# Mutating a minibinder against translation initiation factor IF-3

The target is translation initiation factor IF-3 from an unclassified Armatimonadota bacterium, possibly a single domain of the protein.

Target sequence: MRLCKTRDRRRRSIEREARINDRIRVREVRLIGANGEQLGVVPTREALARAQEAALDLVEIAPTAAPPVCKIMDYGRFKFEQSKKDRDAQRKSRAGDLKGMRMSPKIGEHDFQVKARRVKEFLQEGNKVRVAMWFRGREMAHPKVGEVLLVRLAHLVADVGTVEGTPKLEGRNMIMILAPRKGHGP

Starting binder sequence: SDEKIRRVRRLMKEYEDKGIIGPFVIFVRNKNGEDEIARVSFMFPKNVPNEEEVYREIKRKVEEILSQ

Structure prediction before any mutation:
Amino acid sequence: MRLCKTRDRRRRSIEREARINDRIRVREVRLIGANGEQLGVVPTREALARAQEAALDLVEIAPTAAPPVCKIMDYGRFKFEQSKKDRDAQRKSRAGDLKGMRMSPKIGEHDFQVKARRVKEFLQEGNKVRVAMWFRGREMAHPKVGEVLLVRLAHLVADVGTVEGTPKLEGRNMIMILAPRKGHGP
Amino acid sequence: SDEKIRRVRRLMKEYEDKGIIGPFVIFVRNKNGEDEIARVSFMFPKNVPNEEEVYREIKRKVEEILSQ
Repeated sequence: MRLCKTRDRRRRSIEREARINDRIRVREVRLIGANGEQLGVVPTREALARAQEAALDLVEIAPTAAPPVCKIMDYGRFKFEQSKKDRDAQRKSRAGDLKGMRMSPKIGEHDFQVKARRVKEFLQEGNKVRVAMWFRGREMAHPKVGEVLLVRLAHLVADVGTVEGTPKLEGRNMIMILAPRKGHGP
Repeated sequence: SDEKIRRVRRLMKEYEDKGIIGPFVIFVRNKNGEDEIARVSFMFPKNVPNEEEVYREIKRKVEEILSQ
């Protein structure tokens, strides 16, 4: 299983490139200037002339509007920023993902605090966190050591997360799920 | 059993909602195909003056549920 890009394909399979300059064939457009100024509805020919005078492009940013909305801008930069936005939106639309965090019962205090801060960050971003306490050999005989750490973690992140379910030992892992706390702010 | 887990969770939630204890975690173990409570762990908030009494009270109630 390679790329395993088992991503939701339906979200971007239709997206096409923006029409620019001569490819804008409607007769009138709602024009937005390079500085964001609203220039109203103008003939496409006039909008194109203005873009050429500014050494920029006329870019159709809302093709389904009536009339279509166009903006004078640097198209190369627009493509770059749109590609960045799509990547950022994909990351944010995946809020509620399950992030992983592994730790050992023998974790040192510094490393524990580092991992706790990272778990808090994941929860603040809206993700659930799967915390795996991984036991080795003799550590299996003393699960309480790992349990204490998990309770401490829950306490440290209580302002942003809650424990979901009941942790249990599955093989060598004891798994605790933390869910983001909802509606805390208002 | 799942029923005992549910009852203990309800008990601990009451204490947590009242602010008497901090977050709690119910740890389970699978034994003979059934999940059973292995440990109930919690921490007290700062400045709880009667921690030992509260601990003993919670322990008693949990053990009563588990003995059913």

Every structure and every effect on binding described here is inferred by computation, and none has been measured.

Round 1. For V25L, the model expects binding to fall. V25, on the binder's first strand, rests against the target's V151 and P167. Leucine keeps those partners and also reaches the target's L150, V163 and M176, but the binder shifts. Its I26 leaves target T166, its F27 leaves target L150, and its V28 loses a backbone hydrogen bond to target P167. The larger side chain seems to gain its contacts at the expense of the rest of the strand. The starting design remains the baseline.

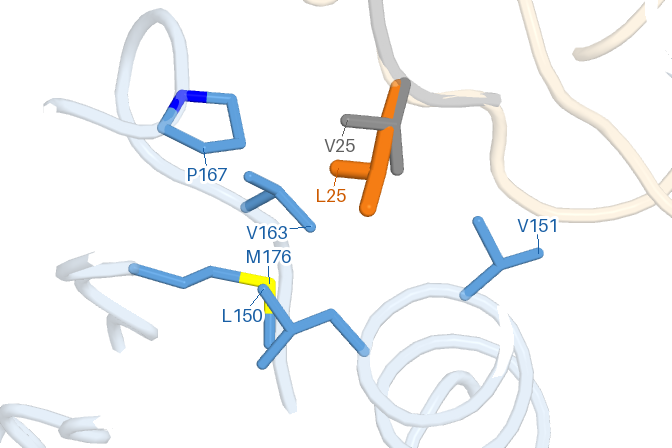
V25L is shown with the old binder laid onto the new pose, the old side chain in gray, the new one in orange, and target residues L150, V151, V163, P167 and M176 in blue. Each close-up shows one of several predicted models, with close polar atoms joined by dashes; only those that persist from model to model count as bonds in the text.

Round 2. Against the baseline, the R9V variant loses heavily on predicted affinity. R9 lies on the binder's first helix and only grazes the target's G165 and T166, yet the variant cannot be placed reliably on the target. Valine is less at home in a helix than arginine and may disturb the fold, but the contacts do not explain so large a loss.

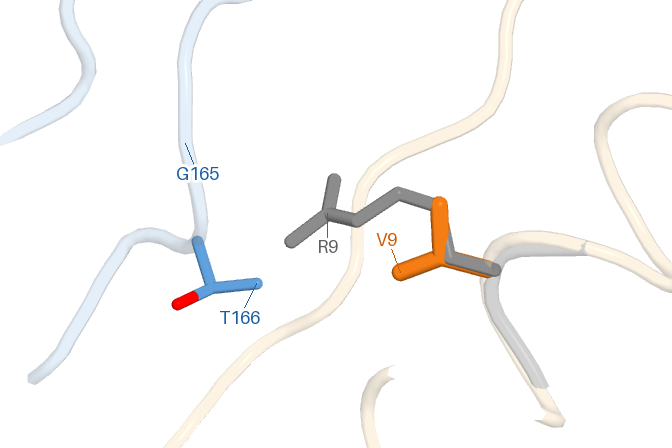
R9V is laid onto the earlier pose beside target residues G165 and T166.

Round 3. The binder is changed by I26L, and the predicted consequence is impaired binding. I26, on the first strand, leans on T166 in a target loop, and no dependable pose emerges with leucine. The two side chains are equal in size, but isoleucine branches at the beta carbon, next to the backbone. That shape favors strands and may help hold this segment in place.

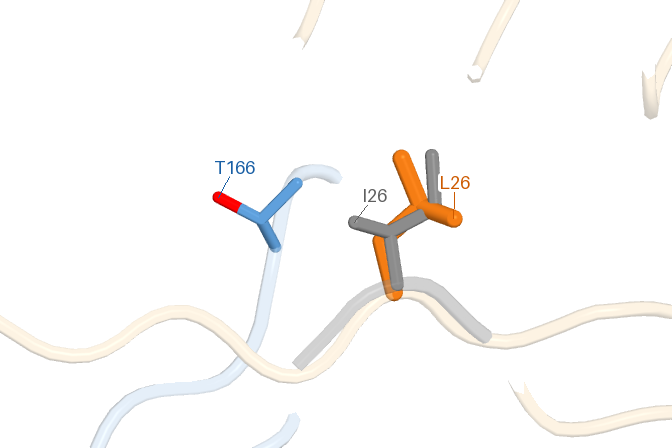
I26L is superimposed on the earlier pose next to target residue T166.

Round 4. What P23F produces in the model is much weaker binding. P23, on the binder's first strand, sits against A154 and H155 of the target helix. The variant has no trustworthy bound structure, so the cause is uncertain, but a phenyl ring may need more room than this surface allows.

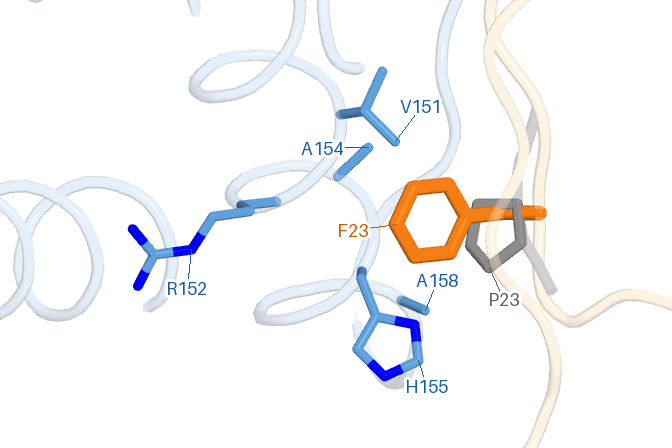
P23F is laid onto the earlier pose among target residues V151, R152, A154, H155 and A158.

Round 5. Checked in silico, V25I/F27Y looks like a severe downgrade. In the baseline, the binder's V25 touches target V151 and P167, while its F27 lies in a largely nonpolar patch formed by target E147, L150, V151, P167 and M174. Isoleucine adds bulk, and tyrosine adds a hydroxyl that is costly to bury without a partner. Either could be responsible, and the variant yields no reliable pose to help distinguish them.

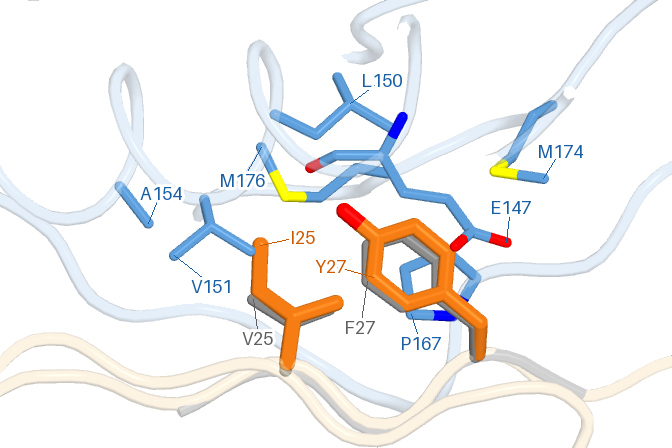
V25I/F27Y is overlaid on the earlier pose with target residues E147, L150, V151, A154, P167, M174 and M176.

Round 6. For V28P, the model expects binding to fall sharply. The binder's V28 contacts target T166 and K168, and its backbone forms a hydrogen bond with that of target P167. Proline has no amide hydrogen to donate and fits poorly within a strand. It probably breaks this pairing, although the variant's position is too uncertain to show it.

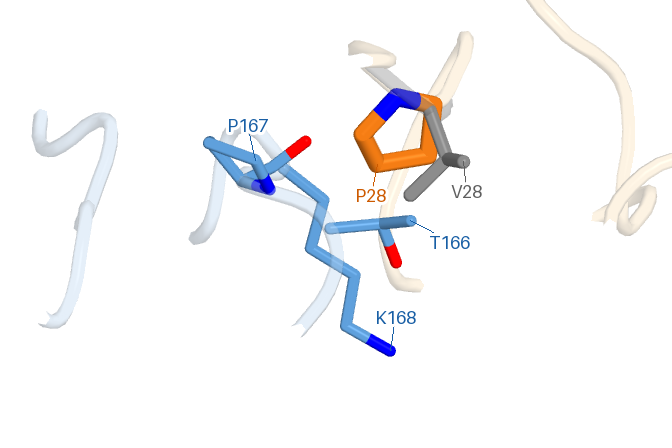
V28P is laid onto the earlier pose beside target residues T166, P167 and K168.

Round 7. Against the baseline, the P23A variant wins on predicted affinity. Alanine keeps proline's contacts with the target's A154 and H155, while the binder settles into a shifted pose. The shift brings binder K13 near target R181, a meeting of like charges that cannot readily explain the gain. Alanine may instead help by freeing the strand from proline's ring while staying small. P23A enters the baseline.

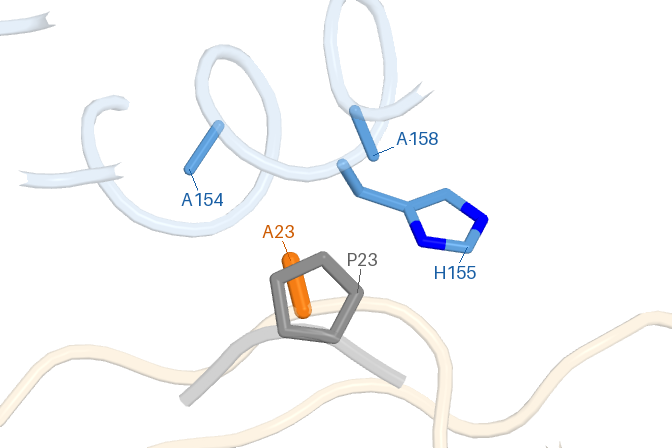
P23A is shown with target residues A154, H155 and A158.

Round 8. The binder is changed by R29N, with no net effect on computed binding. R29, on the first strand, only brushes the target's K168. Asparagine makes no lasting contact with the target, and the pose shifts. The arginine appears to contribute little, and the mutation is not kept.

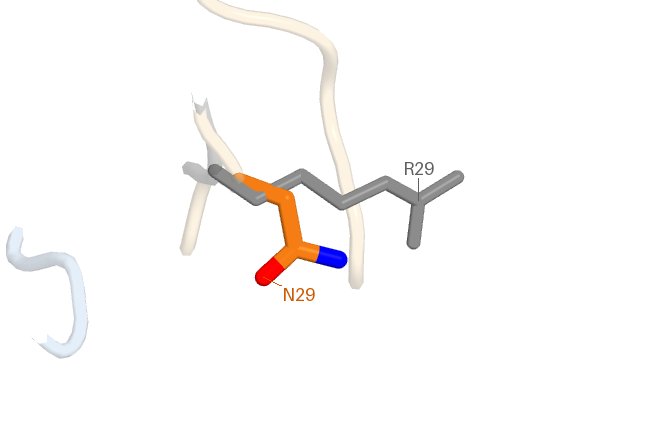
R29N is shown with no target residue near enough to be drawn.

Round 9. What F27E produces is far weaker predicted binding. The binder loses the ring that covers target L150, V151, P167 and M174, and no convincing pose remains. In the old arrangement, glutamate would bring a charge into nonpolar surroundings and next to the target's acidic E147. Both features are likely to be unfavorable.

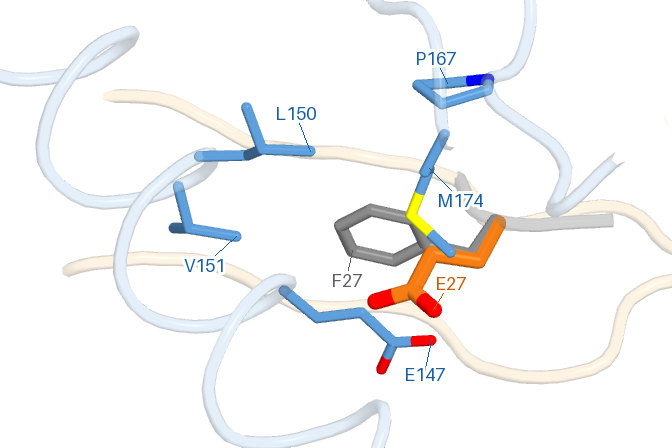
F27E is superimposed on the earlier pose among target residues E147, L150, V151, P167 and M174.

Round 10. Assessed by computation, D35Q looks like a major downgrade. D35, on the binder's second strand, forms a salt bridge with target K168, whereas the neutral glutamine finds no steady partner. The loss spreads to the first strand. Binder V28 gives up its contact with target K168 and its backbone hydrogen bond to target P167, and binder F27 parts from target L150. This suggests that the salt bridge helps keep the first strand seated along the target loop.

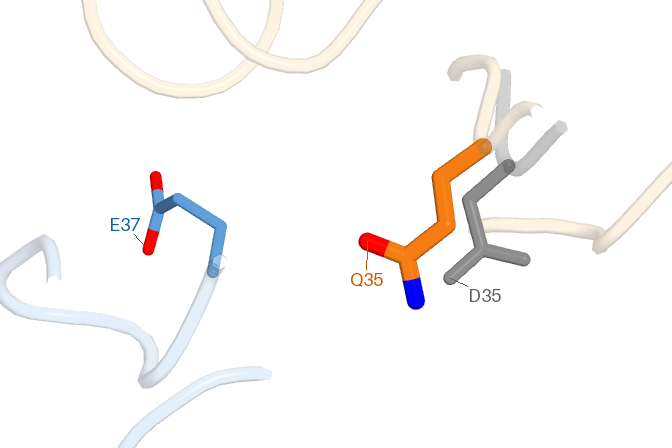
D35Q is shown with target residue E37, the old binder being laid onto the new pose.

Round 11. For V28H, the model expects a steep drop in binding. The binder's valine fits against target T166 and K168 while its backbone pairs with target P167, but histidine leaves the complex poorly defined. A larger ring without beta branching may be hard to accommodate where the two backbones come so close.

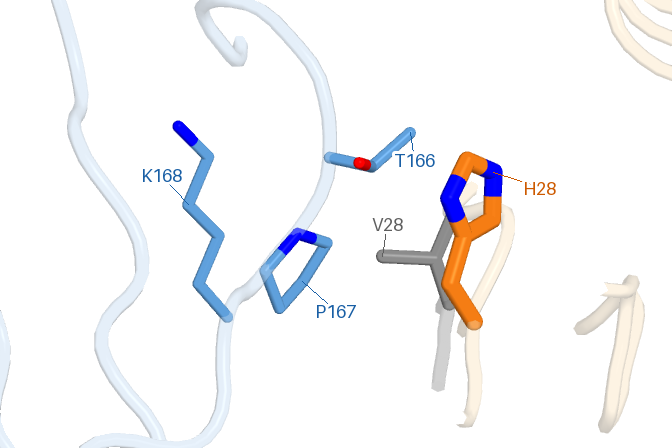
V28H is shown beside target residues T166, P167 and K168.

Round 12. Against the baseline, the A23N/D35E variant loses by a wide margin on predicted affinity. Asparagine puts a larger, polar group where the binder's alanine meets target A154 and H155. Glutamate keeps the charge that pairs with target K168 but carries it one carbon farther out. No reliable pose is found, and the loss cannot be assigned to either mutation alone.

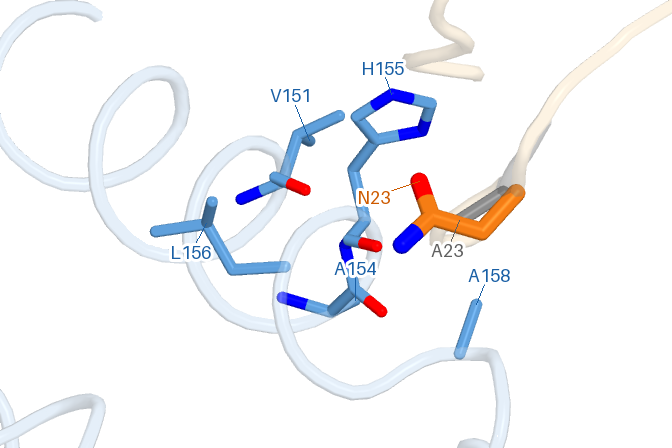
A23N is laid onto the earlier pose with target residues V151, A154, H155, L156 and A158.

Round 13. The binder is changed by F27I, and severe impairment of modelled binding follows. Isoleucine is nonpolar and suits a strand, yet the variant finds no secure placement. Hydrophobicity alone therefore seems insufficient. The patch around the target's L150, P167 and M174 probably calls for the reach and flat face of phenylalanine.

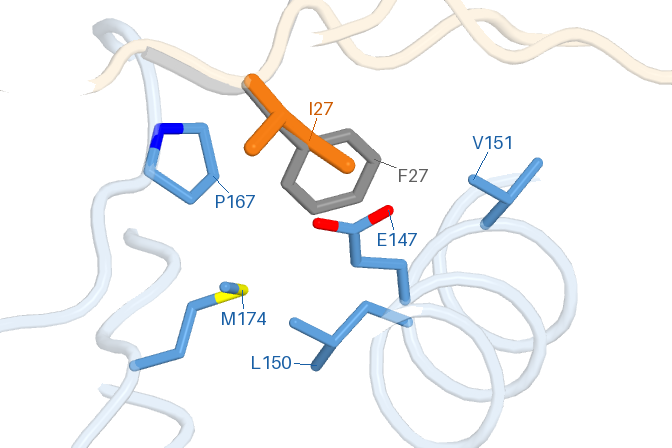
F27I is overlaid on the earlier pose among target residues E147, L150, V151, P167 and M174.

Round 14. What M43H produces, by prediction, is essentially unaltered binding. M43, on the binder's second strand, lies across V151, R152 and H155 of the target helix, and histidine retains only H155. As the pose shifts, binder A23 loses target H155, but binder R9 gains a hydrogen bond to the backbone of target V163, and binder R39 moves away from the like charge of target K144. These gains and losses may roughly cancel. The baseline keeps methionine.

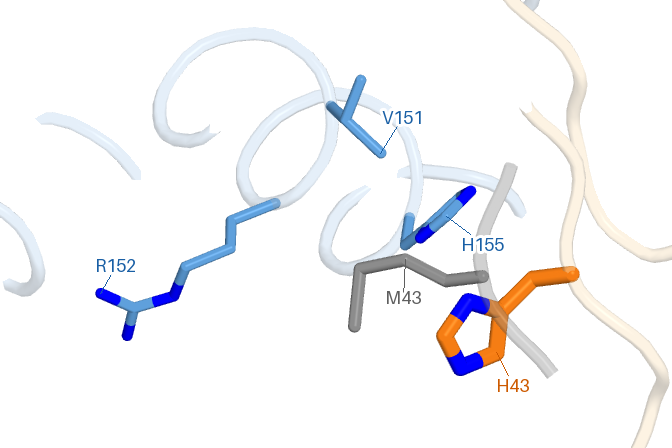
M43H is shown with target residues V151, R152 and H155.

Round 15. Checked in silico, V28T/A38R looks like an upgrade. Threonine has nearly the shape of valine and preserves both the packing against target T166 and the backbone bond to target P167. It no longer rests on target K168, but it adds hydrogen bonds to T166, including to that residue's backbone. On the binder's second strand, A38 has no steady partner, whereas arginine reaches target E147 and forms a salt bridge. Both changes plausibly help, though their shares cannot be separated. They join P23A in the baseline.

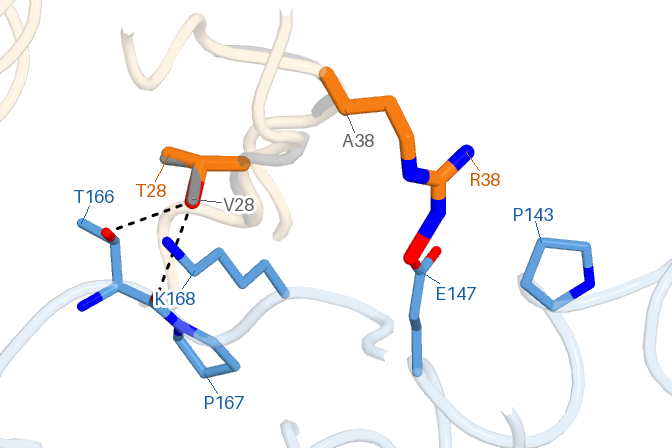
V28T/A38R is shown with target residues P143, E147, T166, P167 and K168.

Round 16. For F27L/D35E, the model expects binding to fall a long way. Leucine removes the aromatic ring from the target's nonpolar patch, glutamate lengthens the partner of target K168, and the pose becomes indeterminate. The result agrees with the earlier losses at binder position 27. However, D35E also appears in the large loss of round 12, so either mutation, or both, may be at fault.

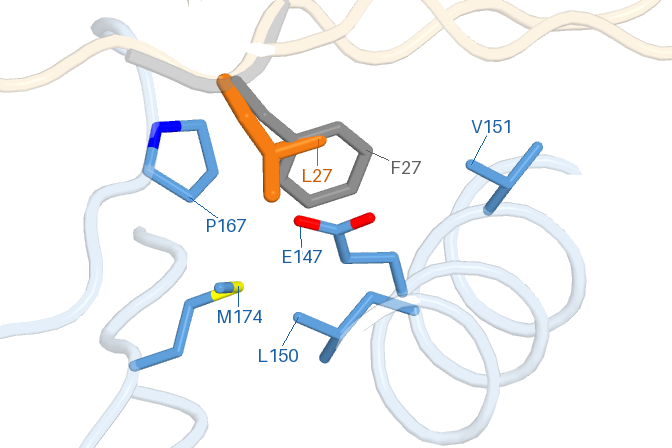
F27L is laid onto the earlier pose among target residues E147, L150, V151, P167 and M174.

Round 17. Against the baseline, the S41L variant wins on computed affinity. S41, on the binder's second strand, scarcely reaches target V151. With a shift in pose, leucine settles against E147, V148 and V151 of the target helix. The gain probably comes from covering nonpolar surface that the small, polar serine leaves open. S41L is carried forward.

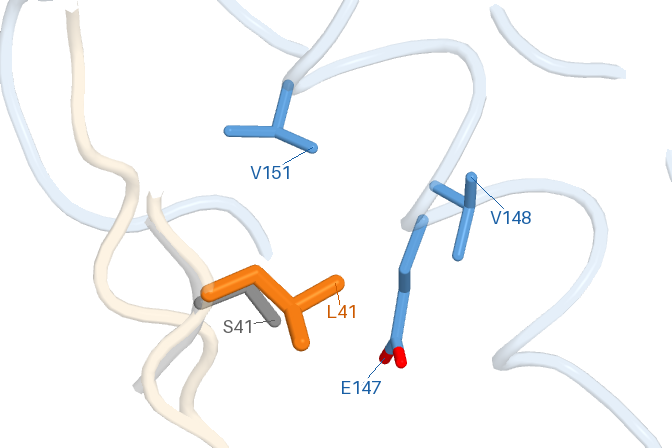
S41L is shown with target residues E147, V148 and V151.

Round 18. The binder is changed by K18R, and no net effect on binding is predicted. Neither lysine nor arginine at this position on the first helix holds a contact with the target, although the pose shifts. An exchange that conserves charge away from the interface would be expected to matter little, and the baseline keeps lysine.

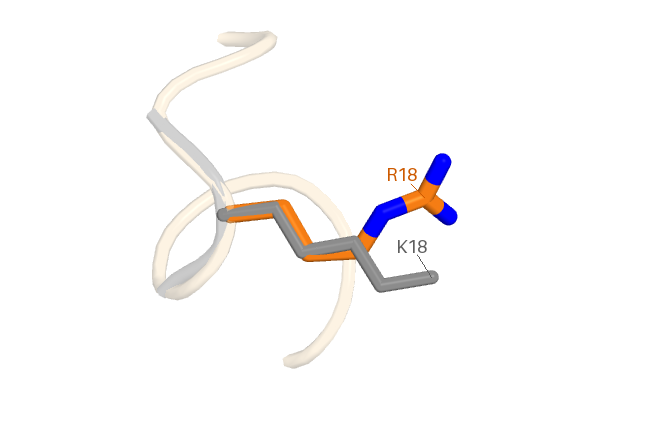
K18R is shown with no target residue close enough to appear.

The best design overall is P23A/V28T/A38R/S41L. It is predicted to bind far better than the starting design, and its interface is modelled with confidence.

Final binder sequence: SDEKIRRVRRLMKEYEDKGIIGAFVIFTRNKNGEDEIRRVLFMFPKNVPNEEEVYREIKRKVEEILSQ

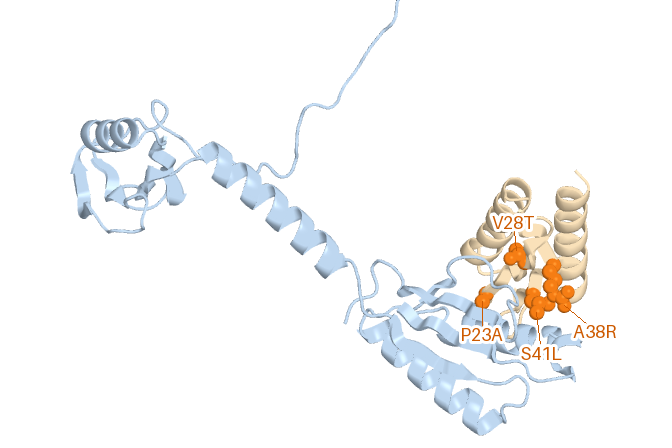
The whole final complex is shown with the target in pale blue, the binder in pale orange, and the side chains that differ from the start as orange spheres.

The predictions favor a binder that lays its first strand along the target loop from T166 to K168 and uses both strands to cover the target helix from E147 to H155. On the first strand, they favor phenylalanine at position 27, since every variant that replaces it fares far worse. Position 28 suits a compact, beta-branched residue that preserves the backbone bond to target P167, with threonine also offering hydrogen bonds to target T166. Alanine is preferred at binder position 23, valine at 25 and isoleucine at 26.

On the second strand, the predictions favor matched charges beside nonpolar packing. Binder D35 pairs with target K168, and binder R38 and R39 pair with target E147, although R38 is tested only together with T28 and R39 is never varied. Leucine at binder position 41 covers the target helix around V148 and V151, while position 43 accepts methionine or histidine. Binder positions 18 and 29 tolerate the substitutions tried.

The predictions argue against a bulky ring at binder position 23, leucine at 25 or 26, proline or histidine at 28, glutamine in place of the acid at 35, and valine in place of the helical R9. They favor added bulk where the target helix lies uncovered, provided that the first strand stays seated against the target loop.